The target is the large ribosomal subunit protein bL9 from Streptomyces avermitilis.

Target sequence: MKIILTHEVSGLGAAGDVVDVKDGYARNYLIPRNFAIRWTKGGEKDVEQIRRARKIHEIQTIEQANEIKARLEGVKVRLAVRSGDAGRLFGSVTPADVASAIKASGGPEVDKRRIELGSPIKTLGAHETSVRLHPEVAAKVNIEVVAA

Starting minibinder: SKKNRMKKELFELIKEARRMVKEGADSDDILDYIIDYVSYLESKGFSPIEFPEYYEKLPILMAILDRDGDDWKEEALEVLDELEELLKND

The predicted pose of the binder on its target:
């Protein structure tokens, strides 16, 4: 049976792909679960609509990342830490500390695994970090490390 | 627990599917069996939405069984082994 995928199906294809599958697979699994629709004569319009919706979703994913970037770059992040002599820290600031400080400063919640510190943060003062939001989108976040 | 009951049902699926492969069943018959068993599991409340980690390999197995020809058997057995290992380690 010739079908048009409406969703990604592992091992089969992506939304908008036209594939040929066994009749039982289409009728009893793919179509009832809305993973595919039956291909018909003139189905080119259906394929175009499904592919357009996929492209819109991809754009929305990048737009969502850019919105979070704007929020992150607009927040003033302060991180209070214990310090020793001459403003040196007893340890270094971790990505988890940065994620907590962003949230505490009114910023969005971010995954600590996406925070890229570059150099270790071992002193008080201003430091720049990076948060990876999307393969193509990263936010630069300025952090003021202050004495508790 | 509901998770442990899901594991037991998937072990039964794996056992029967492996038996069918080794006994030389047609890939269409194995595919139909898996589809029917998944529908049965959903009727008992074991949904892919609630248990996505246990449904990770089933679409791949179905795609292998959907292929034409005789090249699917070793790959199907490998996926069944991977699913079984996933269930043992979870």

Every structure and every verdict on binding here is a prediction from a modelled interface, not a measurement.

## Variant 1: M20R and D66N

With M20R and D66N in the binder, the modelled interface improved. In helix 3, binder D66 had rested against target V21 and Y25 and hydrogen-bonded to the backbone of target K22, and N66 did the same without the negative charge. Binder position 20, in helix 1, had no lasting contact before or after. The contacts therefore did not explain the gain or show which substitution caused it. Both were carried into the new baseline.

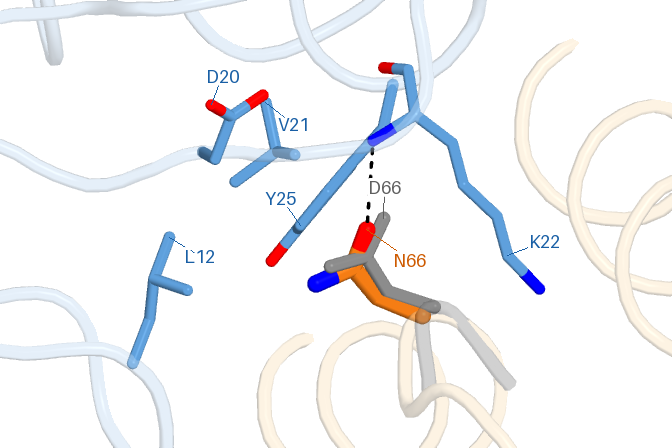
Binder D66N, with the old side chain in gray, the new one in orange, and target L12, D20, V21, K22 and Y25 in blue. Dashes in these pictures mark polar contacts in a single prediction; the discussion ignores those that don't recur across predictions.

## Variant 2: D28W and V38Y

D28W and V38Y, both in binder helix 2, were predicted to be very harmful together. Binder D28 had formed a salt bridge with target K22, while binder V38 only grazed target R33. Afterwards, the binder could not be placed reliably on the target. Losing the charge pair may have been responsible, as may the bulk of two new aromatic side chains.

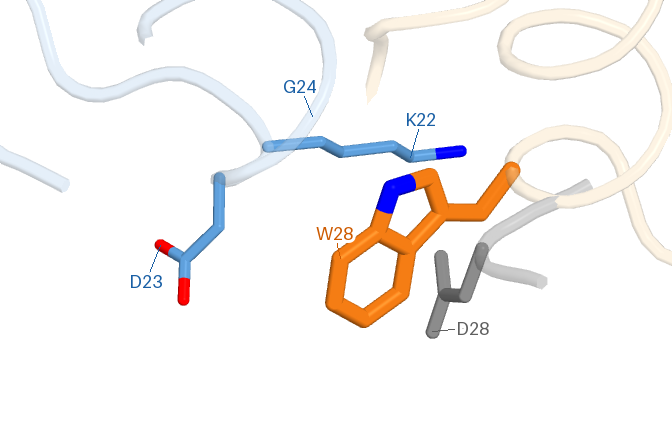
Binder D28W beside target K22, D23 and G24.

## Variant 3: P59H and N66Y

P59H and N66Y, in binder helix 3, left computed binding about level. Binder P59 had only brushed the target, whereas H59 lay against target V9, Y29 and F35 and hydrogen-bonded to that tyrosine. Binder Y66 additionally reached target L12 and D20, and its hydrogen bond moved from the target backbone at K22 to D20.

Elsewhere, target K22 lost its bonds to binder S27, D28 and L65 but gained a salt bridge with binder D32, and binder R67 bonded to the backbone of target G11. Gains and losses may have cancelled, and the baseline stayed.

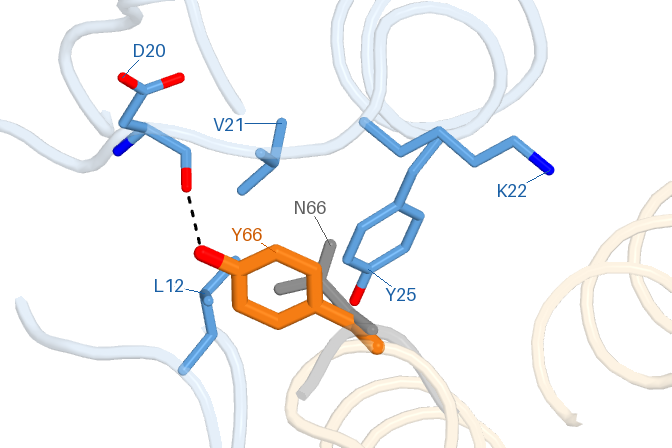
Binder N66Y among target L12, D20, V21, K22 and Y25.

## Variant 4: E12G and S39D

The pair E12G and S39D was predicted to be harmless, though no real help. In helix 2, the hydrogen bond from binder S39 to target R33 became a salt bridge from D39, so either side chain appeared to suit the arginine. Binder position 12, in helix 1, stayed out of steady contact, while the backbone of binder I49 and E50 gained hydrogen bonds to target R113. Neither substitution was kept.

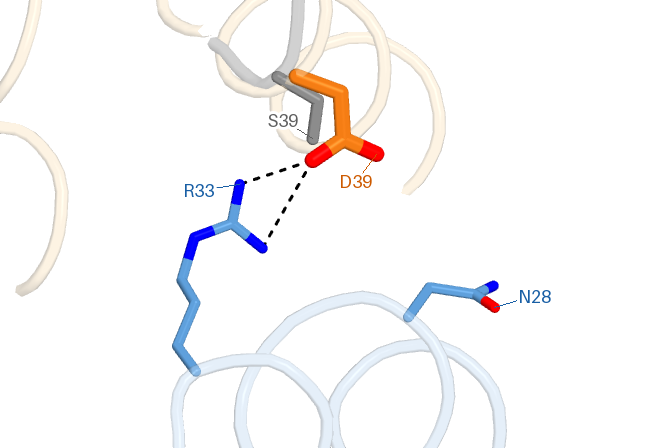
Binder S39D near target N28 and R33, with the old binder overlaid on the new pose.

## Variant 5: V38W and A63M

When V38W and A63M were introduced, computed binding went down sharply, and no dependable pose emerged. In helix 3, binder A63 had sat against target G11, a loop residue with no side chain. Such a close approach probably left little room for methionine. However, tryptophan at binder position 38, on the fringe of target R33, could also have interfered.

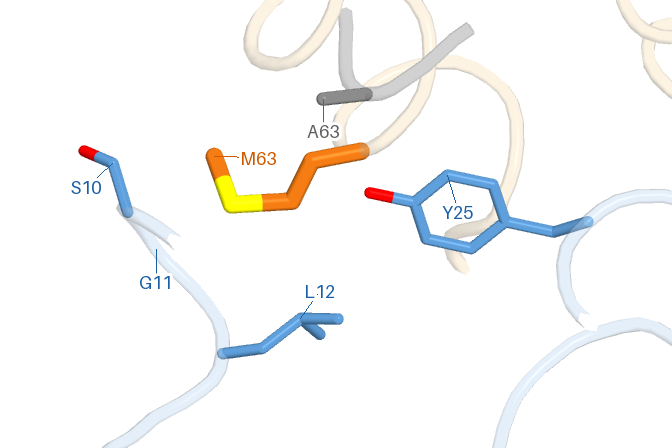
Binder A63M with target S10, G11, L12 and Y25.

## Variant 6: L65A

The single substitution L65A made the modelled interaction stronger and joined the baseline. This helix 3 position hydrogen-bonded to target K22 through its backbone, so alanine preserved the bond. Binder L31 also gained a contact with that lysine. Trimming the leucine may have let the neighbouring parts of the binder settle more closely around it.

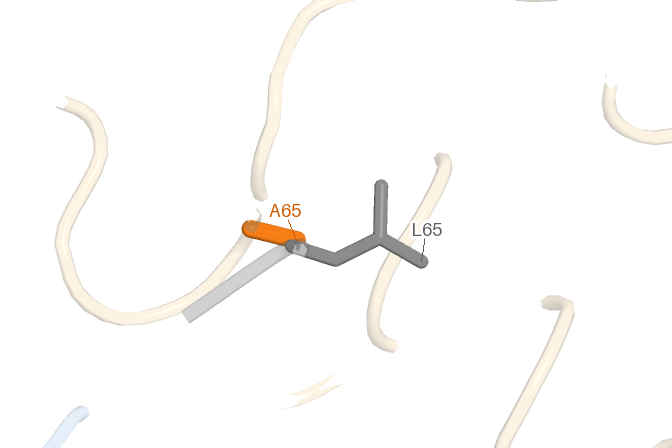
Binder L65A, with no target residue near enough to be drawn.

## Variant 7: P52E and A63E

After P52E and A63E in helix 3, the modelled interface deteriorated badly, leaving the binder's placement uncertain. Binder P52 had made no steady contact, so suspicion fell mainly on position 63, where a long, charged glutamate replaced the methyl group facing target G11. An effect of the lost proline on the helix could not be excluded.

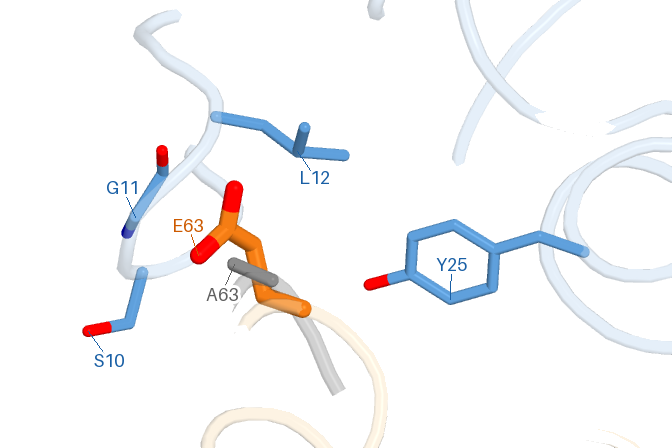
Binder A63E alongside target S10, G11, L12 and Y25.

## Variant 8: M62A and N66F

Combining M62A with N66F made the modelled interaction far weaker, with no trustworthy arrangement of the two chains. In helix 3, binder M62 had lain against target Y25 and Y29, rings that alanine was probably too short to cover. Phenylalanine at binder position 66 also lacked a polar group for bonding to the backbone of target K22. Either loss could have mattered.

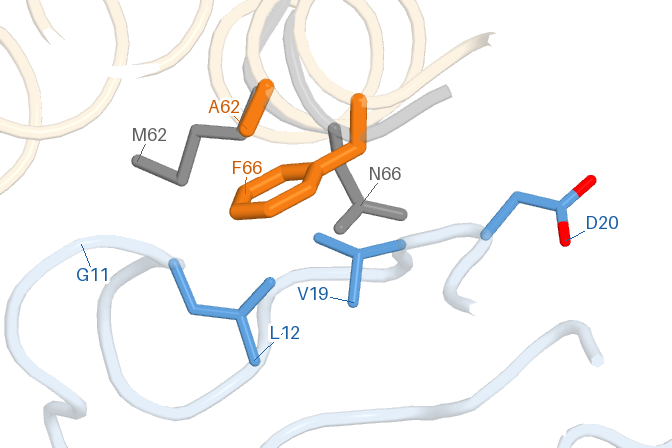
Binder N66F and M62A with target G11, L12, V19 and D20, the old binder overlaid on the new pose.

## Variant 9: E53Q and N66E

E53Q and N66E, both in helix 3, sent computed binding steeply down, and the pose became unreliable. Binder E53 had no persistent target partner, which made position 66 the likelier cause. Glutamate may have held its polar end in the wrong place for the backbone of target K22. Size alone was a poor explanation, since tyrosine had been accommodated there alongside P59H.

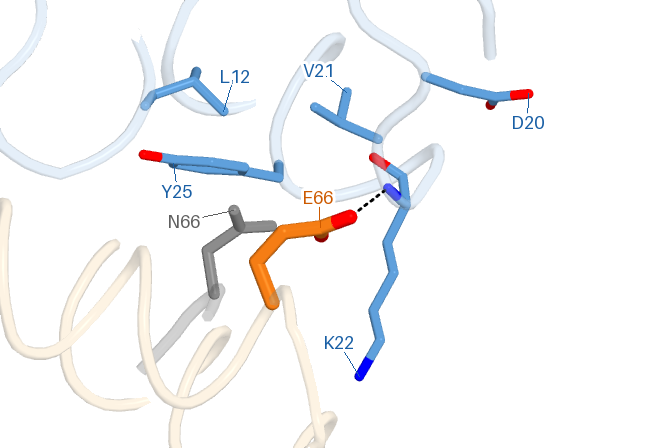
Binder N66E near target L12, D20, V21, K22 and Y25.

## Variant 10: E56N and N66M

Another helix 3 pair, E56N and N66M, was predicted to be severely harmful and yielded no convincing complex. Binder E56 had only skimmed target S10. Methionine at binder position 66 could in principle have covered target V21 and Y25, but it lacked asparagine's hydrogen-bonding amide, a plausible though unproven reason for the decline.

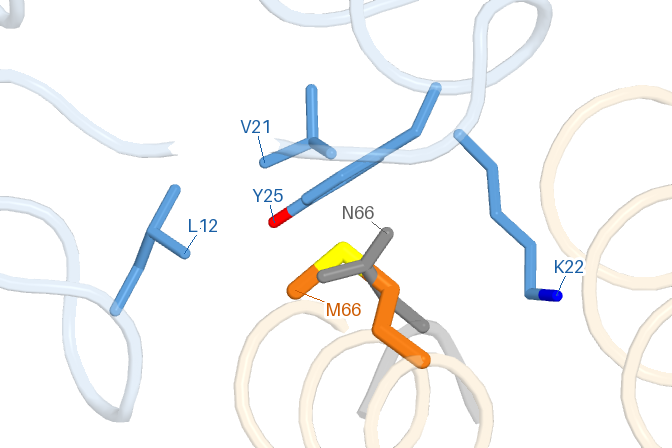
Binder N66M beside target L12, V21, K22 and Y25.

## Variant 11: M62V

With M62V alone, the modelled interface deteriorated greatly. The binder no longer had a well-defined position, and this time the cause was isolated. Methionine's long, flexible side chain suits aromatic surfaces like target Y25 and Y29. Valine is also hydrophobic, but it is shorter, branches near the backbone and is less at home in a helix. Insufficient reach would fit both this result and the M62A variant.

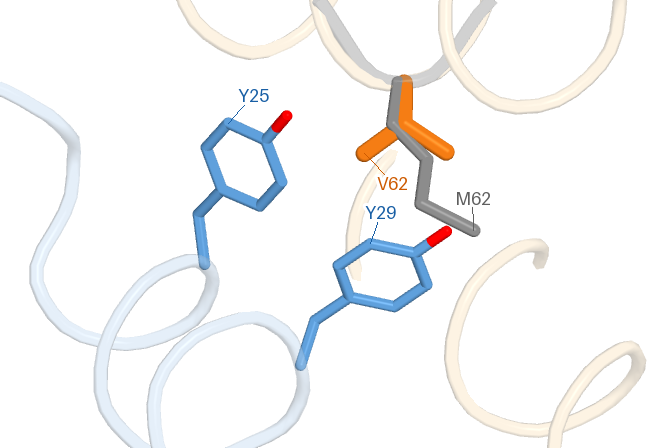
Binder M62V with target Y25 and Y29.

## Variant 12: S39Y and A63S

S39Y together with A63S left the modelled interaction much weaker and the docking unresolved. Tyrosine may have been too bulky where binder S39 had bonded to target R33. Alternatively, even serine's small hydroxyl may have disturbed the fit of binder position 63 against target G11. All three variants that replaced this alanine fared poorly, though each carried a second substitution.

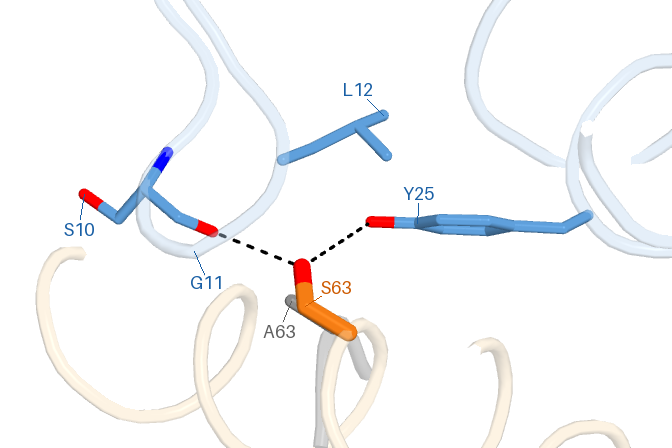
Binder A63S near target S10, G11, L12 and Y25.

## Variant 13: I49E and N66D

With I49E and N66D, computed binding held roughly steady, and the baseline was retained. The restored binder D66 touched target V21 and Y25 and bonded to the backbone of target K22, just as asparagine had. Binder loop position 49 had no stable contact either way, although binder E56 gained a salt bridge with target R113. The result cautioned against crediting the gain in variant 1 to D66N alone.

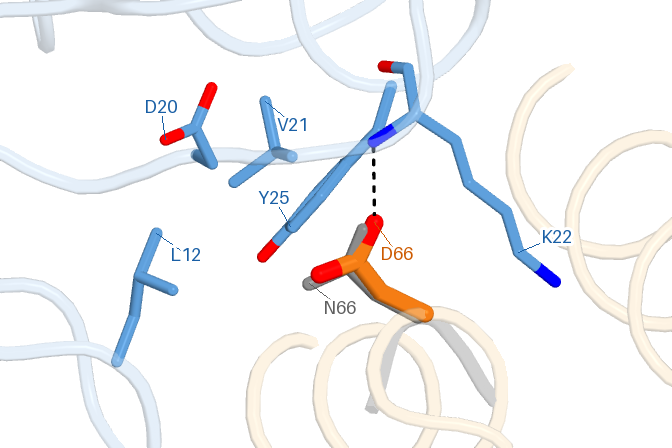
Binder N66D among target L12, D20, V21, K22 and Y25.

## Variant 14: P59Q and L83F

P59Q and L83F were predicted to be very helpful, and both were kept. Binder P59 had made only glancing contact with target S10, Y25 and Y29. Q59 nestled against target V9 and S10 and hydrogen-bonded to target Y29 and to both the side chain and backbone of S10. Binder Y55 also gained packing and a hydrogen bond with target Y29, and binder D68 formed a salt bridge with target K22.

Glutamine's amide can both donate and accept hydrogen bonds, which suits a site lined with hydroxyls and exposed loop backbone. Binder position 83, in helix 4, had no steady contact in either form. P59Q was thus the likelier contributor, although it was never tested alone.

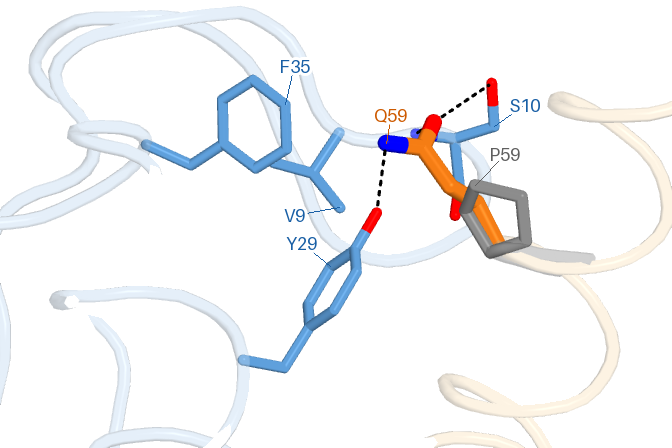
Binder P59Q with target V9, S10, Y29 and F35.

## What the predictions favor

The best design combined M20R, P59Q, L65A, D66N and L83F, and its predicted binding was far better than that of the starting design.

Final sequence: SKKNRMKKELFELIKEARRRVKEGADSDDILDYIIDYVSYLESKGFSPIEFPEYYEKLQILMAIANRDGDDWKEEALEVLDEFEELLKND

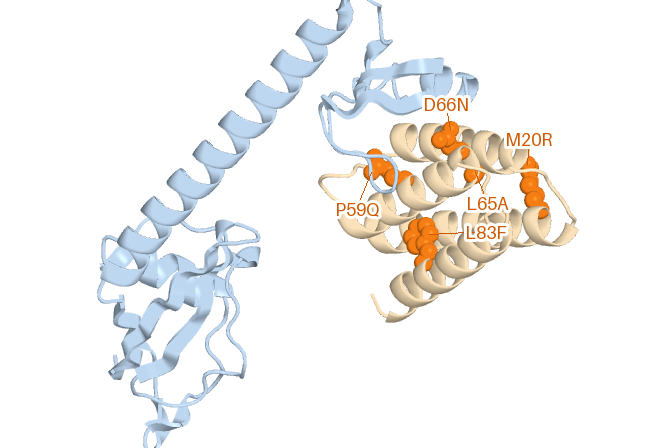
The final complex, with the target in pale blue, the binder in pale orange and side chains that differ from the start as orange spheres.

The predictions favor a binder whose helices 2 and 3 cover target Y25 and Y29 with hydrophobic side chains, here binder L31, I35 and especially the long M62. Polar partners surround that patch. Target K22 takes salt bridges from binder D28 and D68 and hydrogen bonds from binder S27 and the backbone at position 65, where alanine outperformed leucine. Target R33 pairs with binder S39 and E42. The largest predicted gain came with binder Q59 linking target S10 and Y29, supported by binder Y55.

At binder position 66, the models favor a side chain that can hydrogen-bond to the target backbone with suitable geometry: asparagine or aspartate, or tyrosine in one rearranged interface. Variants with glutamate, methionine or phenylalanine there fared poorly. The clearest thing to avoid is shortening binder M62. On the weaker evidence of paired substitutions, the predictions also disfavor anything larger than alanine at binder position 63, and bulky aromatics at binder positions 28, 38 and 39.